Side chains at the interface of a minibinder and ribosomal protein bS6

Our starting design is a helical minibinder of 83 residues that lays its first two helices, and the loop after them, against the strands and adjoining loops of its target, the small ribosomal subunit protein bS6 from Cyanobacteriota. Every structure and outcome here comes from computation, with no affinity measured.

The target sequence: MSNNYEMMYILRPDLSEEQVQEVSSKYKTMLQDSGASDLQVQVRGKRHLAYPIQNFNDGIYIQVNYKADGSQIKAVERDMRLGEMVIRYLTMKLDAEPIALEADAPPSEPAAPGA

The starting binder: SRRAAIQARIESAEYGLEIVAELKNPNITESQRQSAEFRFKFLIEDWKDDIKDRMKSYVKAKDYDGLEKYLKQLIEEDEKELQ

On the binder's first helix, R9, E11, S12 and Y15 follow the target from R47 to Y51. The second helix crosses the target's strands, where binder F38 and F42 rest around target M8 and L90, and binder S35 and R39 meet target E6. In the loop that follows, binder D46 forms a salt bridge with target R88, while binder W47 and K48 lean on target Y51. We compare each trial with the working design, meaning the best one so far.

Trial 1 is A8->R + S31->R, and the pair is predicted to bind more tightly. Both original side chains only graze the target. On the first helix, R8 now lies against target H48 and hydrogen bonds to target N57; on the second, R31 reaches target L94 and E97. The salt bridge from binder R39 to target E6 drops out. Longer side chains probably help by reaching the edges of the site, though we cannot divide the credit between them. Both enter the working design.

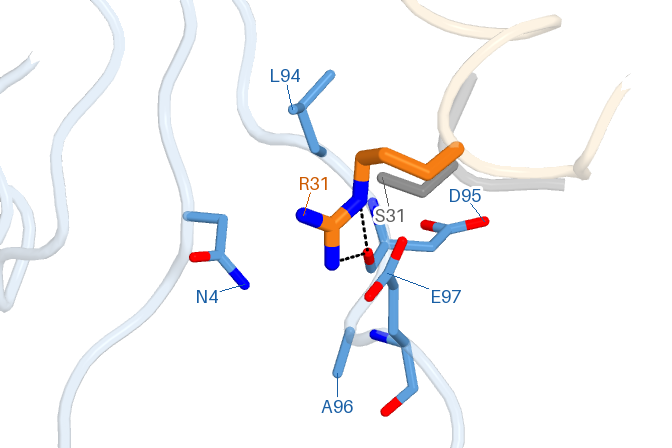
S31->R beside target N4, L94, D95, A96 and E97, with the old side chain in gray, the new one in orange and the target's residues in blue. Dashes in these pictures mark polar contacts in a single prediction; the text counts only contacts that most of the models share.

Trial 2, R39->A, gives a predicted loss. This second-helix arginine rests on target M8, close to the like charge of target R44. Alanine removes that possible repulsion but hardly reaches M8, which suggests that covering the methionine is worth more than relieving the charge. We keep R39.

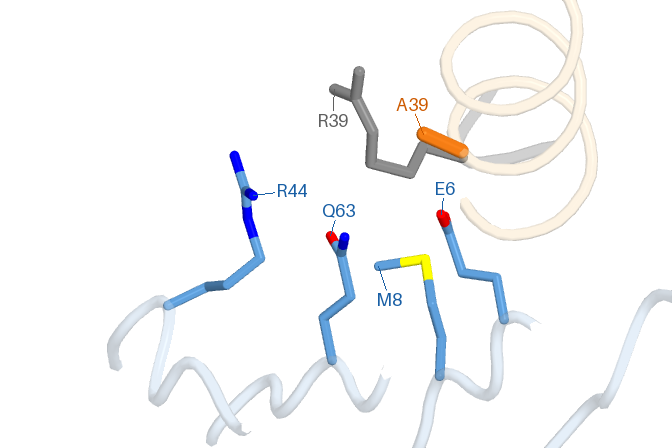
R39->A with target E6, M8, R44 and Q63.

In trial 3, F42->W is predicted to bind much more weakly. From the second helix, F42 sits among target M8, Y9, I10, Y61, R88, Y89 and L90, a largely hydrophobic patch on the strands. The tryptophan variant cannot be placed reliably on the target, so we have no new contacts to read. Its larger ring system may simply not fit, and phenylalanine stays.

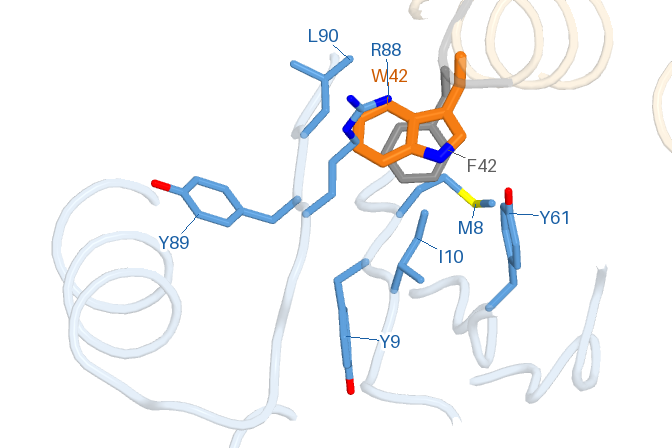
F42->W among target M8, I10, Y61, R88 and L90.

Trial 4 combines D65->S + E76->K, and predicted binding is about unchanged. Both positions lie on the fourth helix and make no lasting contact with the target before or after, which probably explains why the shift in charge matters so little. The salt bridge from binder R39 to target E6 reappears without evident benefit. Neither substitution is kept.

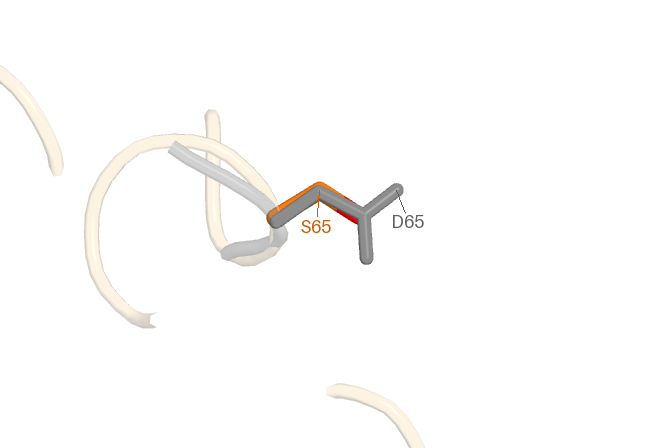
D65->S, with no target residue near enough to be drawn.

With Q34->A, trial 5 also leaves predicted binding roughly where it was. On the second helix, Q34 hydrogen bonds to target D95, including its backbone, whereas alanine just brushes target M92 and L94. Hydrogen bonds to a loop can be worth little when water serves as an equally good partner, and that may be the case here. The working design retains Q34.

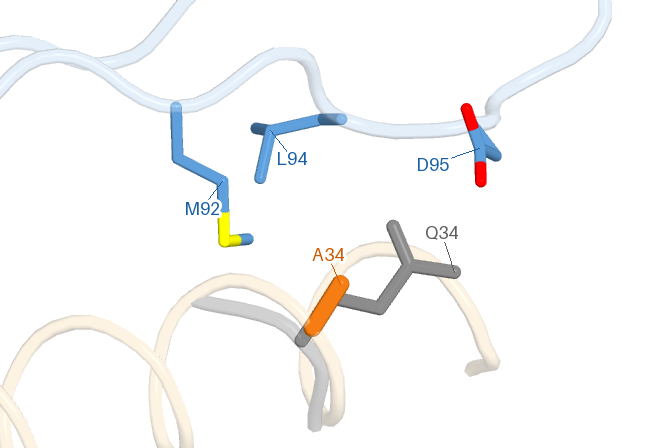
Q34->A near target M92, L94 and D95.

Trial 6, R8->W + F42->Y, brings a large predicted loss. It replaces the arginine that meets target H48 and N57, and adds a hydroxyl to the ring that sits by target M8, I10 and L90. No dependable arrangement of the complex emerges. Burying a hydroxyl without a partner could be costly, but so could the bulk of tryptophan at position 8, and we discard both without knowing which is responsible.

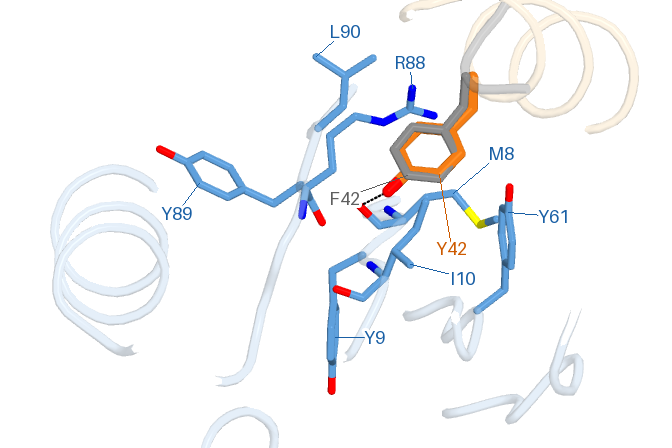
F42->Y among target M8, I10, Y61, R88 and L90.

For trial 7 we have R39->T + K48->I, which is predicted to bind more weakly. In the binder's loop, isoleucine leans on target Y51 as lysine did. Threonine, however, only skims target E6, M8 and R44, although binder F38 picks up target M7. The loosened contact with M8 resembles what we saw with alanine, making position 39 the likelier cause, but an effect from position 48 cannot be excluded. Neither is carried forward.

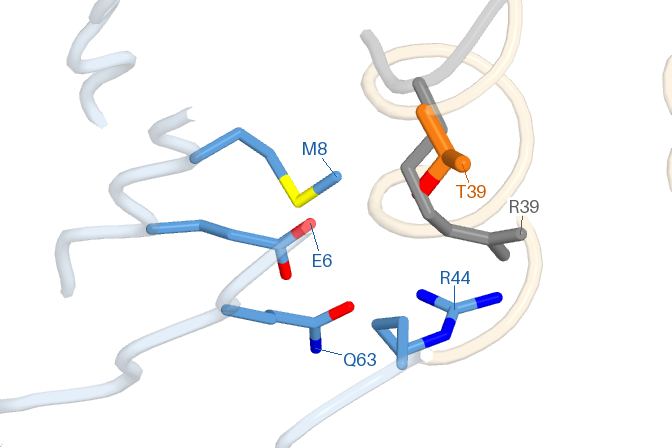
R39->T with target E6, M8, R44 and Q63.

Trial 8 makes F42->V, and the result is a predicted loss. Of the broad patch under the phenylalanine, valine reaches only target M8. Elsewhere, binder F38 gains target M7 and binder R31 leaves target E97. Hydrophobic character alone seems insufficient: with both a smaller and a larger side chain faring worse, the size and flat shape of phenylalanine appear to matter. F42 remains.

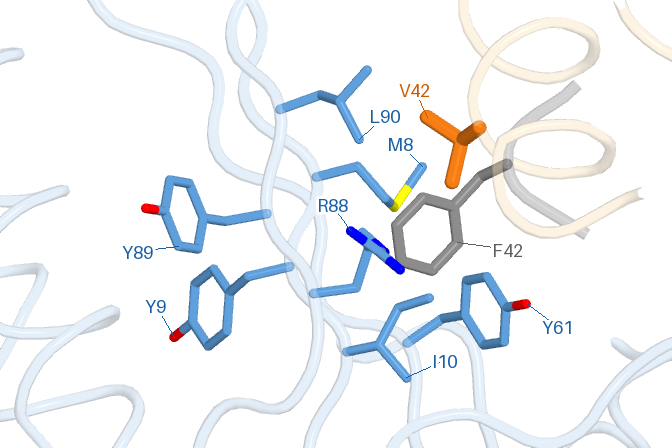
F42->V among target M8, I10, Y61, R88 and L90.

In trial 9, R8->T + S12->R is predicted to weaken binding sharply. In the working design, binder S12 nestles against target A50 and hydrogen bonds to the backbone of target H48 and A50, while binder R8 reaches target N57. The variant has no trustworthy bound position. An arginine may be too large where serine approaches the backbone so closely, but the shortening at position 8 could also contribute. We set both aside.

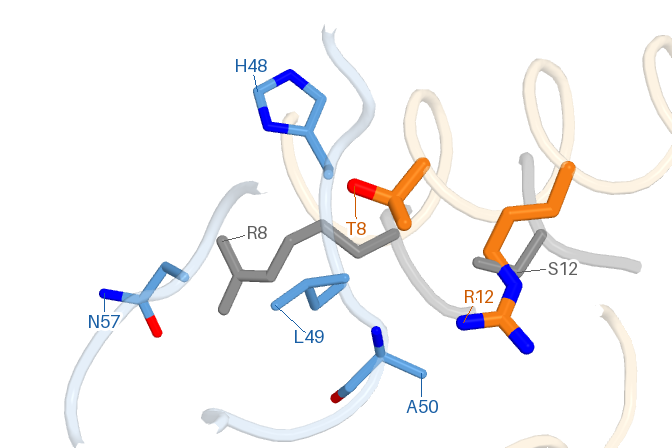
R8->T + S12->R beside target H48, L49, A50 and N57.

Trial 10, E11->D, yields a predicted gain. The first-helix glutamate lies against target H48 and hydrogen bonds to it. Aspartate keeps the packing, though the hydrogen bond is absent from this model, as is the contact from binder R31 to target E97. The contacts therefore do not explain the gain; perhaps a shorter acid gives up less freedom on settling beside the histidine. D11 joins the working design.

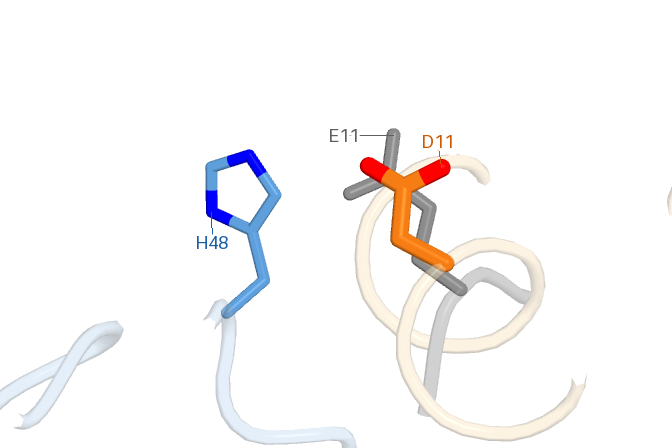
E11->D beside target H48.

Trial 11 pairs S35->N + D46->M, for a large predicted loss. Binder S35 had a hydrogen bond to target E6, and binder D46 rested on target I53 while pairing with the charge of target R88. Methionine cannot form that salt bridge, and asparagine needs more room than serine. Either could be the trouble, and the modelled complex is too uncertain to tell us more. Both original residues stay.

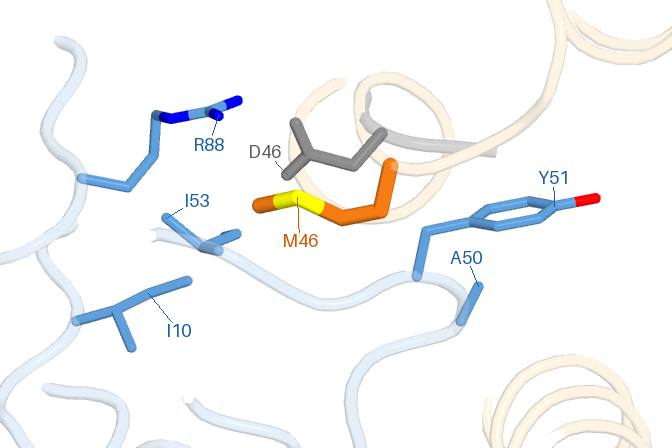
D46->M with target I10, A50, Y51, I53 and R88.

In trial 12, F38->V is predicted to bind more weakly. This second-helix ring spans target E6, M8, L90, T91 and M92, and valine holds on to M92 alone. Binder R9 also loses target A50, and binder D46 loses target I53. A short branched side chain probably leaves the strands poorly covered and may loosen the fit farther away. We keep F38.

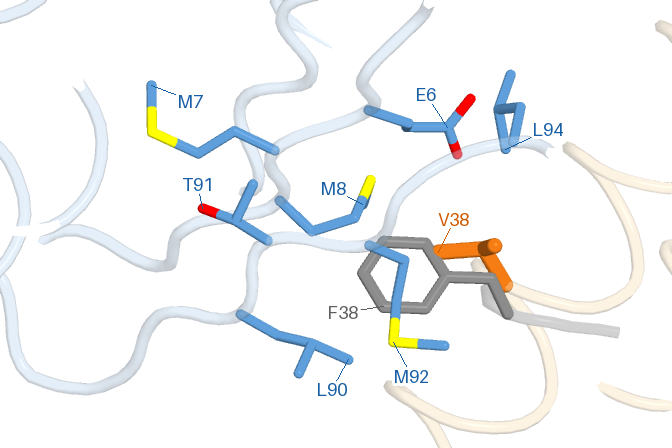
F38->V against target E6, M8, L90, T91 and M92.

Trial 13 is R9->L, and the predicted loss is large. Yet leucine on the first helix touches target A50 and Y51, just as arginine does. Binder R39 even regains its salt bridge with target E6, and binder D46 adds contact with target Y51. These contacts do not account for the result, although the charge or length of arginine may matter in a way they fail to show. R9 stays.

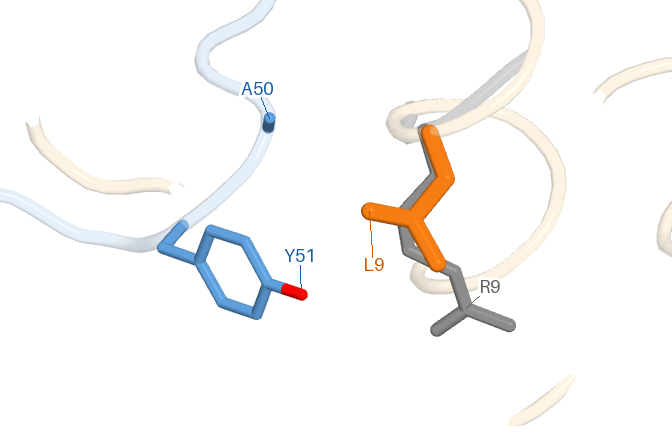
R9->L beside target A50 and Y51.

Trial 14 introduces L43->H, which is predicted to bind more tightly. Leucine, on the second helix, scarcely meets target Y61, whereas histidine forms a hydrogen bond with it. A tyrosine offers a polar hydroxyl even beside a hydrophobic patch, and giving it a partner plausibly explains the improvement. H43 is carried into the working design.

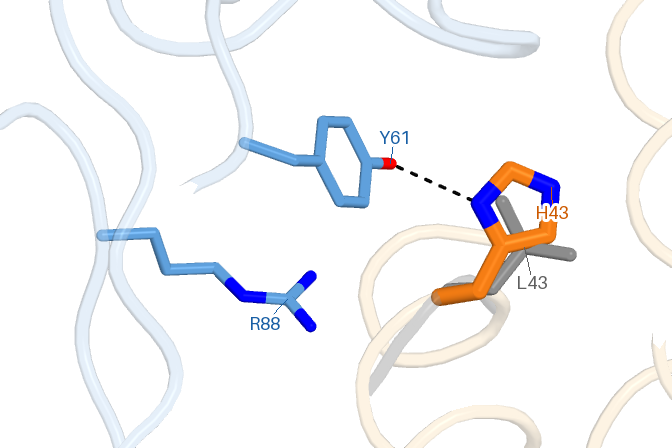
L43->H with target Y61 and R88.

With D11->Y + F38->V, trial 15 produces a large predicted loss. In the current working design, binder D11 does hydrogen bond to target H48, and binder F38 covers the strands around target M8 and M92. The variant finds no convincing placement. Valine at 38 was already unfavorable alone; tyrosine may add to the damage, but the working design has changed since then, so its share is uncertain. We take neither.

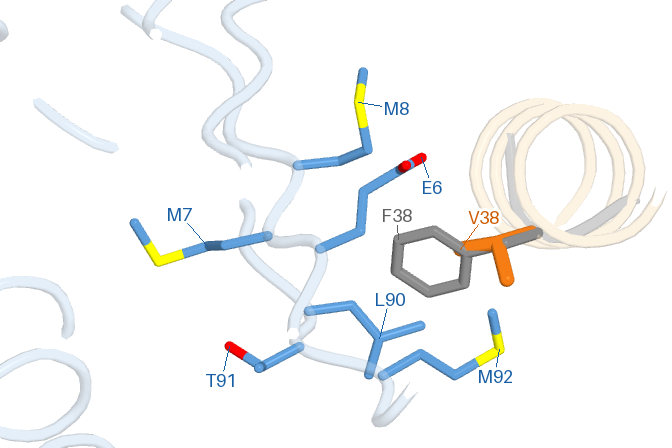
F38->V with target E6, M8, L90, T91 and M92, the variant laid onto the earlier design's pose.

Trial 16, S35->L, is predicted to bind far more weakly. Leucine presses against target E6 and L94 but cannot supply serine's hydrogen bond to E6. Binder D11 and H43 lose their hydrogen bonds to target H48 and Y61, and binder R39 parts from target R44. New bonds from binder S12 and D46 to the target backbone at H48, A50 and Y51 do not compensate. A bulky nonpolar group beside a carboxylate likely costs energy and shifts the binder's seating, so we retain serine.

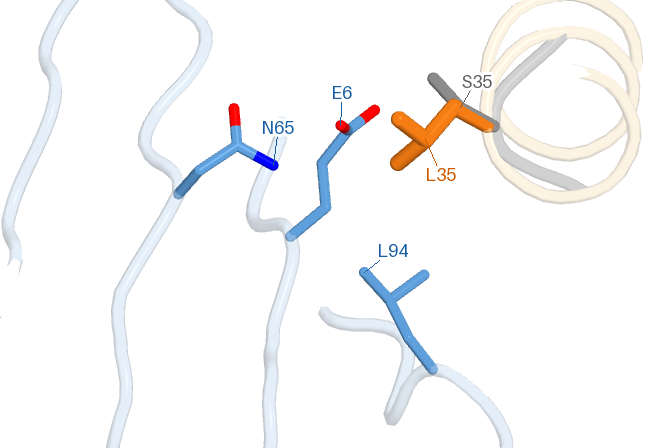
S35->L with target E6, N65 and L94, the old binder laid onto the new pose.

Trial 17 combines R8->S + W47->M, and predicted binding falls steeply. Serine trades arginine's contacts with target H48 and N57 for a hydrogen bond to the backbone of target L49. In the binder's loop, methionine still meets target A50 and Y51, but without tryptophan's broad aromatic face. Reduced packing at either site could explain the loss, and neither substitution is kept.

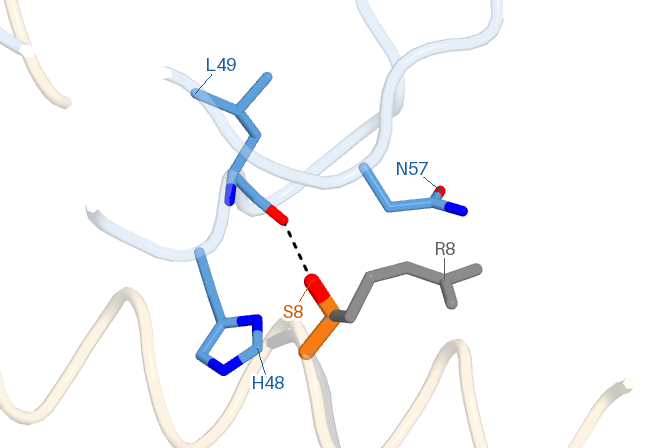
R8->S with target H48, L49 and N57, the old binder laid onto the new pose.

The best design in the series is thus the one from trial 14, carrying A8->R + E11->D + S31->R + L43->H. It is predicted to bind much more tightly than the start, and its interface is modelled with confidence.

Its sequence: SRRAAIQRRIDSAEYGLEIVAELKNPNITERQRQSAEFRFKFHIEDWKDDIKDRMKSYVKAKDYDGLEKYLKQLIEEDEKELQ

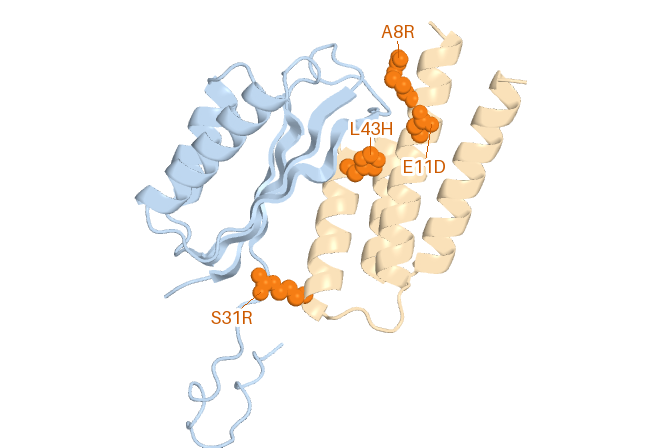
The whole final complex, with the target in pale blue, the binder in pale orange and the side chains that differ from the start as orange spheres.

So what does this target want from a binder? The predictions favor phenylalanines at binder positions 38 and 42, covering the strands around target M8 and L90, with a long side chain such as arginine at 39 also reaching M8. Around that center they favor well-fitted polar partners: a small serine at 35 for target E6, histidine at 43 for target Y61, and aspartate over glutamate at 11 for target H48. Arginine is strongly preferred to leucine at 9, beside target A50.

Other preferences rest on paired substitutions and are less certain: arginines at binder positions 8 and 31 to reach the edges, serine at 12 against the target backbone, aspartate at 46 for target R88, and tryptophan at 47 on target Y51. Binder positions 34, 65 and 76 appear indifferent to the changes tried. Above all, the predictions argue against shrinking either central ring, enlarging the one at 42, shortening 39, or putting leucine in place of the polar side chains at 9 and 35.